Shaping a minibinder against Endonuclease V

The target is Endonuclease V, a DNA repair enzyme, and the binder is a 63-residue miniprotein with three helices.

Target sequence: MTRINVVAPTELSRQHLVAEYRELPRIFNLVRKAIERGERPDLLAIPEYTLGRGHVRFFYPRLLYLADRQAALVAEMQARGYAPFYTEHPTITHADIPREWWSDWLPDEHAYAINRARIAERS

Starting binder: SEEELEEEFEEAVDRTIDAEPPVPDEVIDAIDKKYGLDDEDEDEDDYKKRFVLYAKVYKKLLA

Modelled complex:
């Protein structure tokens, strides 16, 4: 089961949608720990979306993508009639994280292809 | 067992869609440290086990 997907939340099963919603915000805390270790944001450390080594660390400097993704997951959950506990946009709840970590990211065709293939394999 | 893991995972999903608060970060950090879990580890298949573990430990703490 992929921790952070790139496909639209409407494509996700009930289990995958809910699991990503719950797992995604943990990355904000991992970034706080990285800051405590003296790390700086580095878009080139993991330059491409990957399903293996670096999957989570790819997102450390791309927190705006994660924030918008979380909002989209919540919106889809609400559209399905679910009642997620957290509905506030992560840019509000995680505003303590310095701005240099909040880059956006646009998934490319390769990212969509590998994510869809993994979802199909795990379904 | 794999069947028990799947059932526990589905139960945790059911609670999450019914407005159960997520496990606090401090509790997750303590569990990760106690059980030697590296959340930066890339094995996405272990993610279901961790999801269930966090839910179980937190439920026990609230009891």
């Amino acid at each position: 089961m992929t921790r952070i997907n790139v496909v639209a939340p409407t494509e996700l099963s009930r289990q995958h949608l809910v699991a990503e919603y719950r797992e995604l915000p943990r990355i904000f805390n991992l970034v706080r720990k990285a800051i405590e270790r003296g790390e700086r944001p580095d878009l080139l450390a993991i330059p491409e979306y990957t399903l293996g080594r670096g999957h989570v660390r790819f997102f450390y400097p791309r927190l705006l993508y994660l924030a918008d993704r979380q909002a989209a997951l919540v919106a889809e959950m609400q559209a399905r009639g679910y009642a997620p506990f957290y509905t506030e946009h992560p840019t509000i709840t995680h505003a303590d994280i310095p701005r240099e970590w909040w880059s956006d990211w646009l998934p490319d065709e390769h990212a969509y292809a590998i994510n869809r293939a993994r979802i199909a394999e795990r379904s | 067992s794999e069947e028990e893991l799947e059932e526990e995972f589905e139960e945790a999903v059911d609670r999450t869609i019914d407005a159960e608060p997520p496990v606090p970060d401090e509790v997750i950090d303590a569990i990760d440290k106690k059980y030697g879990l590296d959340d930066e580890d890339e094995d996405e298949d272990d993610y279901k086990k961790r999801f269930v573990l966090y839910a179980k430990v937190y439920k026990k703490l609230l009891a």

The site spans a helical stretch of the target from R14 to K33, a loop from Y82 to Y86, the N-terminus, and outlying arginines such as R57, R118 and R122. Every structure and binding outcome here comes from computation, with nothing measured. Each design is built on the running best and compared with it.

We begin with E8L, in helix 1, where the glutamate has no steady contact with the target. The binder with E8L is predicted to underperform the starting design. The leucine finds no partner either, but the pose shifts: binder E6 loses its hydrogen bond to target Q15, and binder T16 leaves target V18 and Y21. The effect seems indirect.

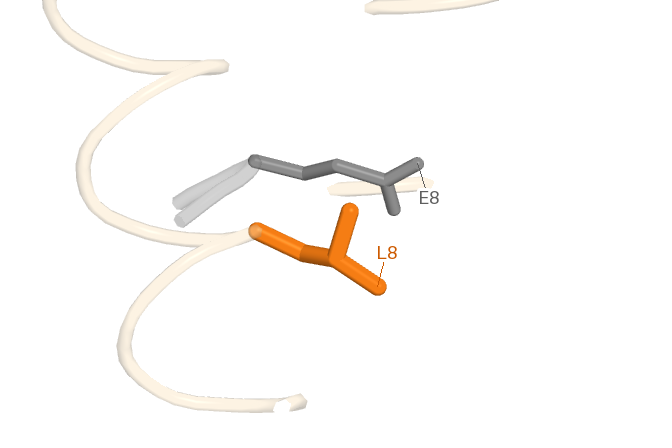
E8L, with the old binder overlaid on the new pose, the old side chain gray and the new one orange; target residues, blue in these close-ups, are too distant to appear. Dashes in these pictures mark polar contacts in a single prediction; a bond that most other predictions lack is treated as absent in the text.

In P21A/D25Q/E42D, the loop proline rests on target F85, the helix 2 aspartate lies against N29, and the glutamate, in the second loop, touches R53 and hydrogen-bonds to the G54 backbone. The computed outcome is a more stable complex, so all three carry forward. Binder A21 keeps the F85 contact, Q25 only grazes N29, and D42 forms salt bridges with target R3 and R26. That charge pairing may help, though no substitution is isolated.

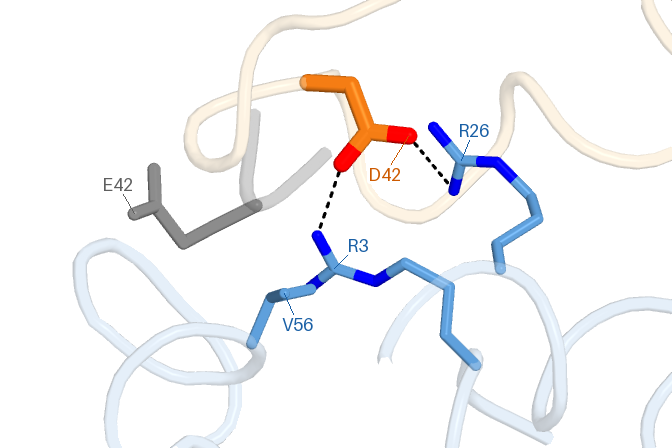
E42D with target R3, R26 and V56, the old binder overlaid on the new pose.

E10M replaces a helix 1 glutamate that forms a salt bridge with target R14 and a hydrogen bond with Q15. Against the target, it makes for a worse binder in the prediction. Methionine lies against Q15 but makes neither polar interaction, which suggests that this spot rewards a carboxylate.

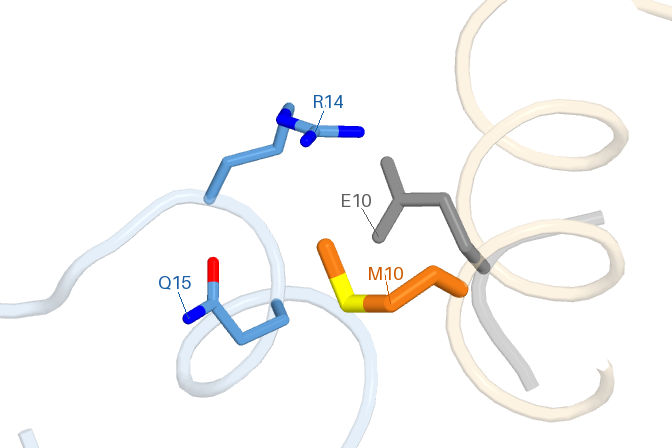
E10M beside target R14 and Q15.

E6D/E10K/Y47F changes that same glutamate, another that hydrogen-bonds to target Q15, and a helix 3 tyrosine nestled against target M1, A19 and E23. This variant shows a large loss in predicted affinity. Its pose is too uncertain for contacts to be read. Lysine facing target R14 could be repulsive, but the other substitutions may share the blame.

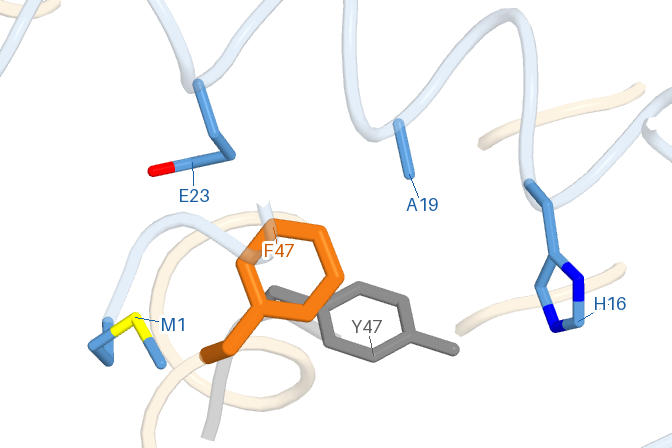
Y47F with target M1, H16, A19 and E23.

E6D/V13S/E20D alters the glutamate bonded to target Q15, a helix 1 valine sitting on R14 and V18, and a loop glutamate that just brushes F85. Versus the running best, it is expected to bind far worse. Again no reliable pose emerges. Serine plausibly gives up useful nonpolar contact, although E6D, common to both uncertain poses, is also a suspect.

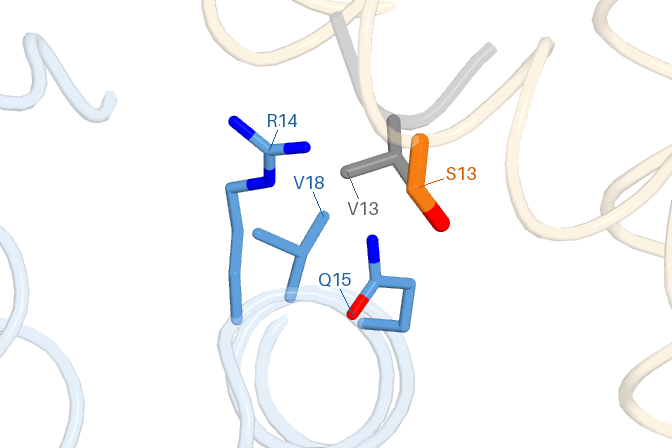
V13S with target R14, Q15 and V18.

D18K reverses a charge at the end of helix 1, where the aspartate hardly reaches target A83. Once it is made, the modelled interaction is strengthened, and this becomes the running best. Lysine is just as peripheral, so the contacts do not explain the gain. One possibility is that a positive charge suits the helix's C-terminal end.

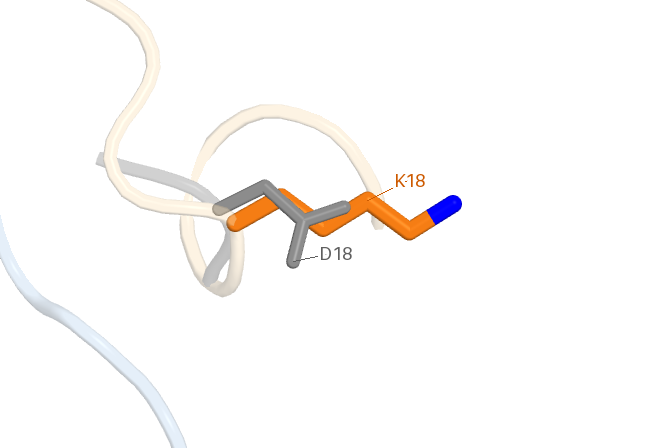
D18K, with no target residue near enough to be drawn.

In A19H/D42E/V57I, the loop alanine touches target A83 and shares a backbone hydrogen bond with it, the aspartate pairs with target R3, and the helix 3 valine has no regular partner. This binder is predicted to underperform the running best. Histidine adds contacts with target P84 and F85, while glutamate all but lets go of R3. That lost salt bridge or the extra bulk at position 19 could be responsible.

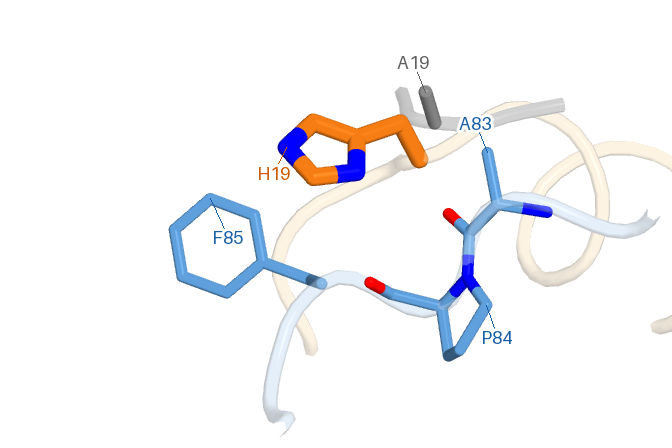
A19H with target A83, P84 and F85.

A19S/E44L/Y47D changes the alanine against target A83, a second-loop glutamate paired with R118 and R122, and the tyrosine on target M1, A19 and E23. The modelled complex is strongly destabilized. Serine adds a hydrogen bond to the A83 backbone, leucine abandons the arginines, and aspartate pairs with target R3 but leaves A19 and E23. The losses at 44 and 47 probably outweigh the new bonds.

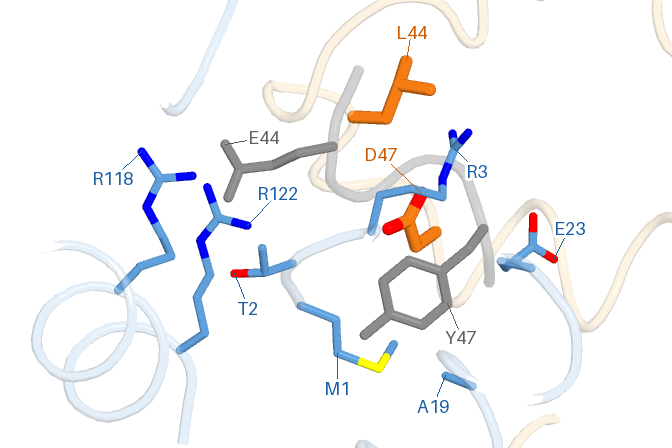
E44L and Y47D with target M1, R3, A19, E23, R118 and R122.

T16V/A19G/I28S involves a helix 1 threonine that sits on target V18, Y21 and R22 and hydrogen-bonds to R22, the alanine against A83, and a helix 2 isoleucine without steady contact. The trio makes for a better predicted binder and carries forward. Valine keeps the packing without the hydrogen bond, glycine keeps the backbone bond to A83, and serine stays unengaged. Binder I17 gains contact with target R14 and V18, and the backbone of binder E20 bonds to R22. Helix 1 may be seating more snugly, though the credit cannot be divided.

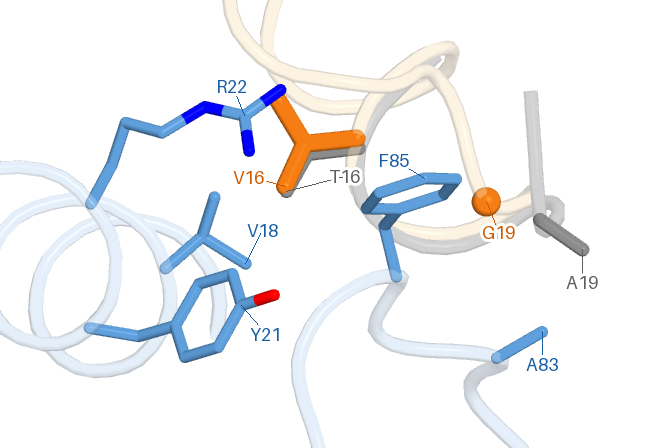
T16V and A19G with target V18, Y21, R22, A83 and F85.

E40M replaces a second-loop glutamate that lies along target V56 and R57, with a salt bridge to R57 and a hydrogen bond to Y60. The variant shows a loss in computed affinity. Position 40 now makes only a backbone hydrogen bond to target R3, and neighboring loop contacts drop away. The carboxylate probably anchors this loop.

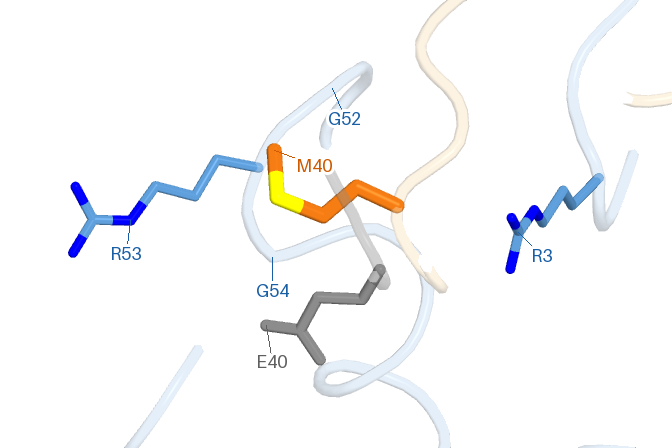
E40M with target R3, G52, R53 and G54, the old binder overlaid on the new pose.

F9E swaps out a helix 1 phenylalanine resting against target Q15. Versus the running best, it is predicted to bind far worse. Glutamate scarcely reaches Q15, and binder E20 and P22 both lose touch with target R22. The ring may help position the binder more than its modest contact suggests.

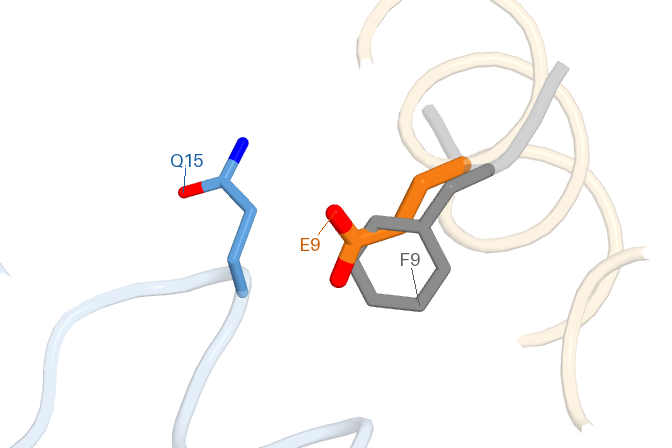
F9E beside target Q15.

R50M changes a helix 3 arginine that forms a salt bridge with target E23 while lying against the like-charged R26. With this substitution, the modelled interaction is badly undermined. Methionine holds no steady contact, and binder L37, D43 and E44 lose contacts too. Pairing with E23 is apparently worth the nearby positive charge.

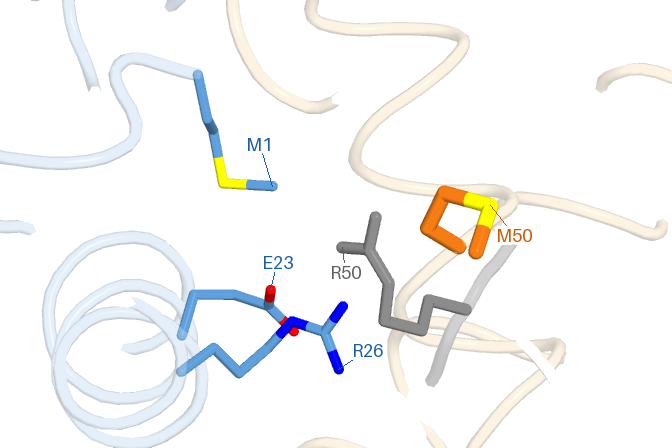
R50M with target M1, E23 and R26.

In E20K/A21V/Y47R, the glutamate's backbone bonds to target R22, the alanine touches F85, and the tyrosine lies on target T2, A19 and E23. This binder is expected to underperform the running best by a wide margin. The pose shifts, lysine loses the R22 bond, and valine stays on F85. The new arginine pairs with target E23 but sits close to R3, so added positive charge may be part of the cost.

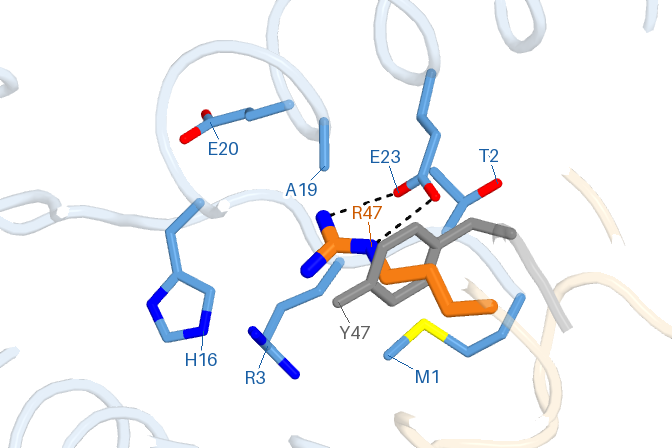
Y47R with target M1, R3, A19 and E23 among its neighbors.

E20D/E44F/Y54F alters the glutamate whose backbone bonds to target R22, the glutamate now paired with R3, R118 and R122, and a helix 3 tyrosine hydrogen-bonded to R26. The computed outcome is a much less stable complex. All of those bonds disappear, and binder F44 finds no lasting partner. Stripping the acid from an arginine cluster is a likely cause, though it is not tested alone.

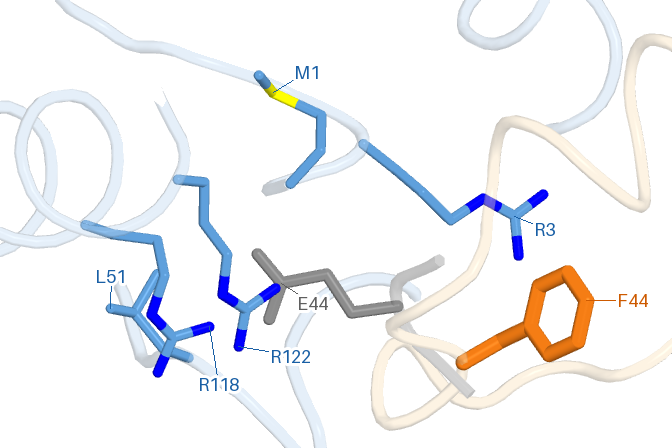
E44F with target M1, R3, L51, R118 and R122.

F9Y/I17L/A21I changes the phenylalanine on target Q15, the alanine on F85, and a helix 1 isoleucine that touches R14, V18 and Y82 and bonds backbone to backbone with A83. Together they make for a far worse binder in the model. Positions 17 and 21 keep their partners, but tyrosine only skims target Q15 and A19. As with F9E, binder E20 and P22 lose target R22, hinting that position 9 is sensitive even to an added hydroxyl.

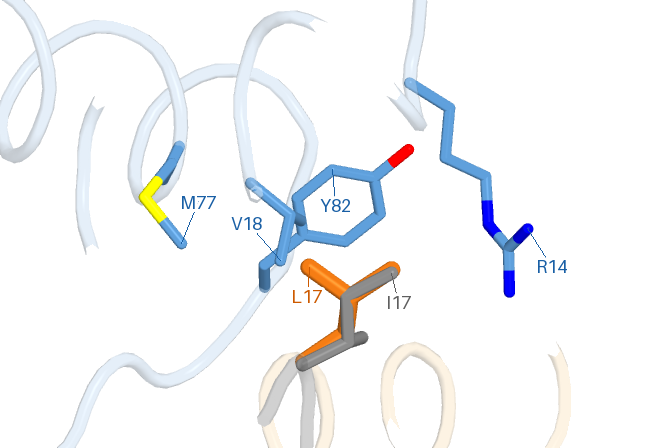
I17L with target R14, V18, M77 and Y82.

G19M puts a side chain on the loop glycine, whose only contact is its backbone bond with target A83. The variant shows a loss in predicted affinity. Methionine keeps that bond and settles against A83 and F85, but binder I17 comes away from target R14 and V18. Bulk here may ease helix 1 off the surface.

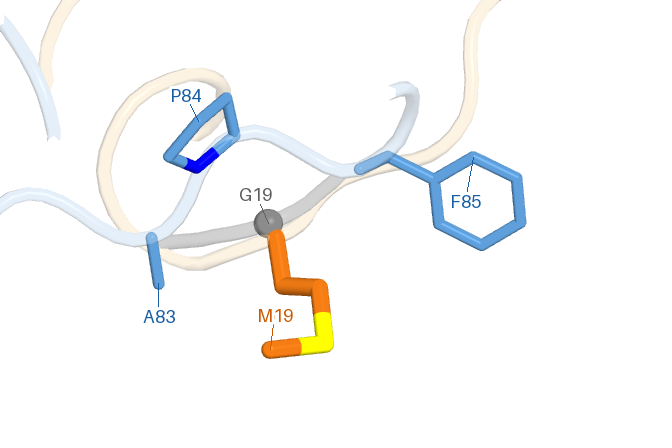
G19M with target A83, P84 and F85.

The best design overall carries T16V/D18K/A19G/P21A/D25Q/I28S/E42D. It is predicted to bind far better than the start, with a confidently modelled interface.

Final binder: SEEELEEEFEEAVDRVIKGEAPVPQEVSDAIDKKYGLDDEDDDEDDYKKRFVLYAKVYKKLLA

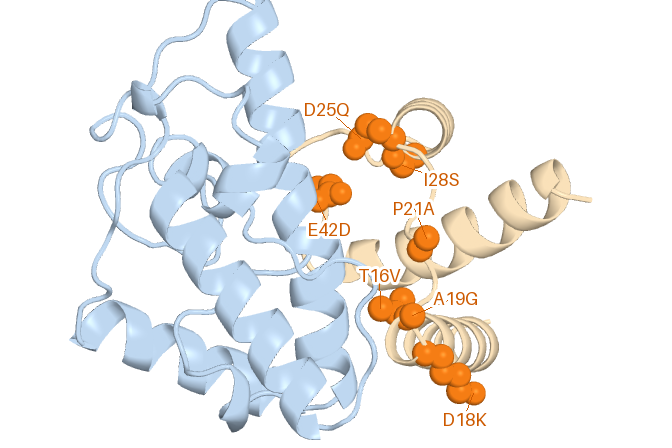
The final complex, target pale blue and binder pale orange, with side chains that differ from the start as orange spheres.

The predictions favor a binder that meets this target's arginines with acids: E10 at target R14, E40 at R57, and E44 among R3, R118 and R122. Target E23, in turn, suits a positive partner, binder R50. Along helix 1, they favor phenylalanine at 9 and nonpolar side chains at 13, 16 and 17 around target V18, followed by lysine at 18 and a small residue at 19, whose backbone bonds to target A83. Binder Y47, against target A19 and E23, and Y54, bonded to R26, also look worth keeping.

The support is firmest at binder positions 9, 10, 18, 19, 40 and 50, each changed on its own; the rest leans on contacts and combined substitutions. The models argue against trading the charged anchors for hydrophobic residues, adding bulk at 19, or assuming that a residue with no target contact, like binder E8, is free to change.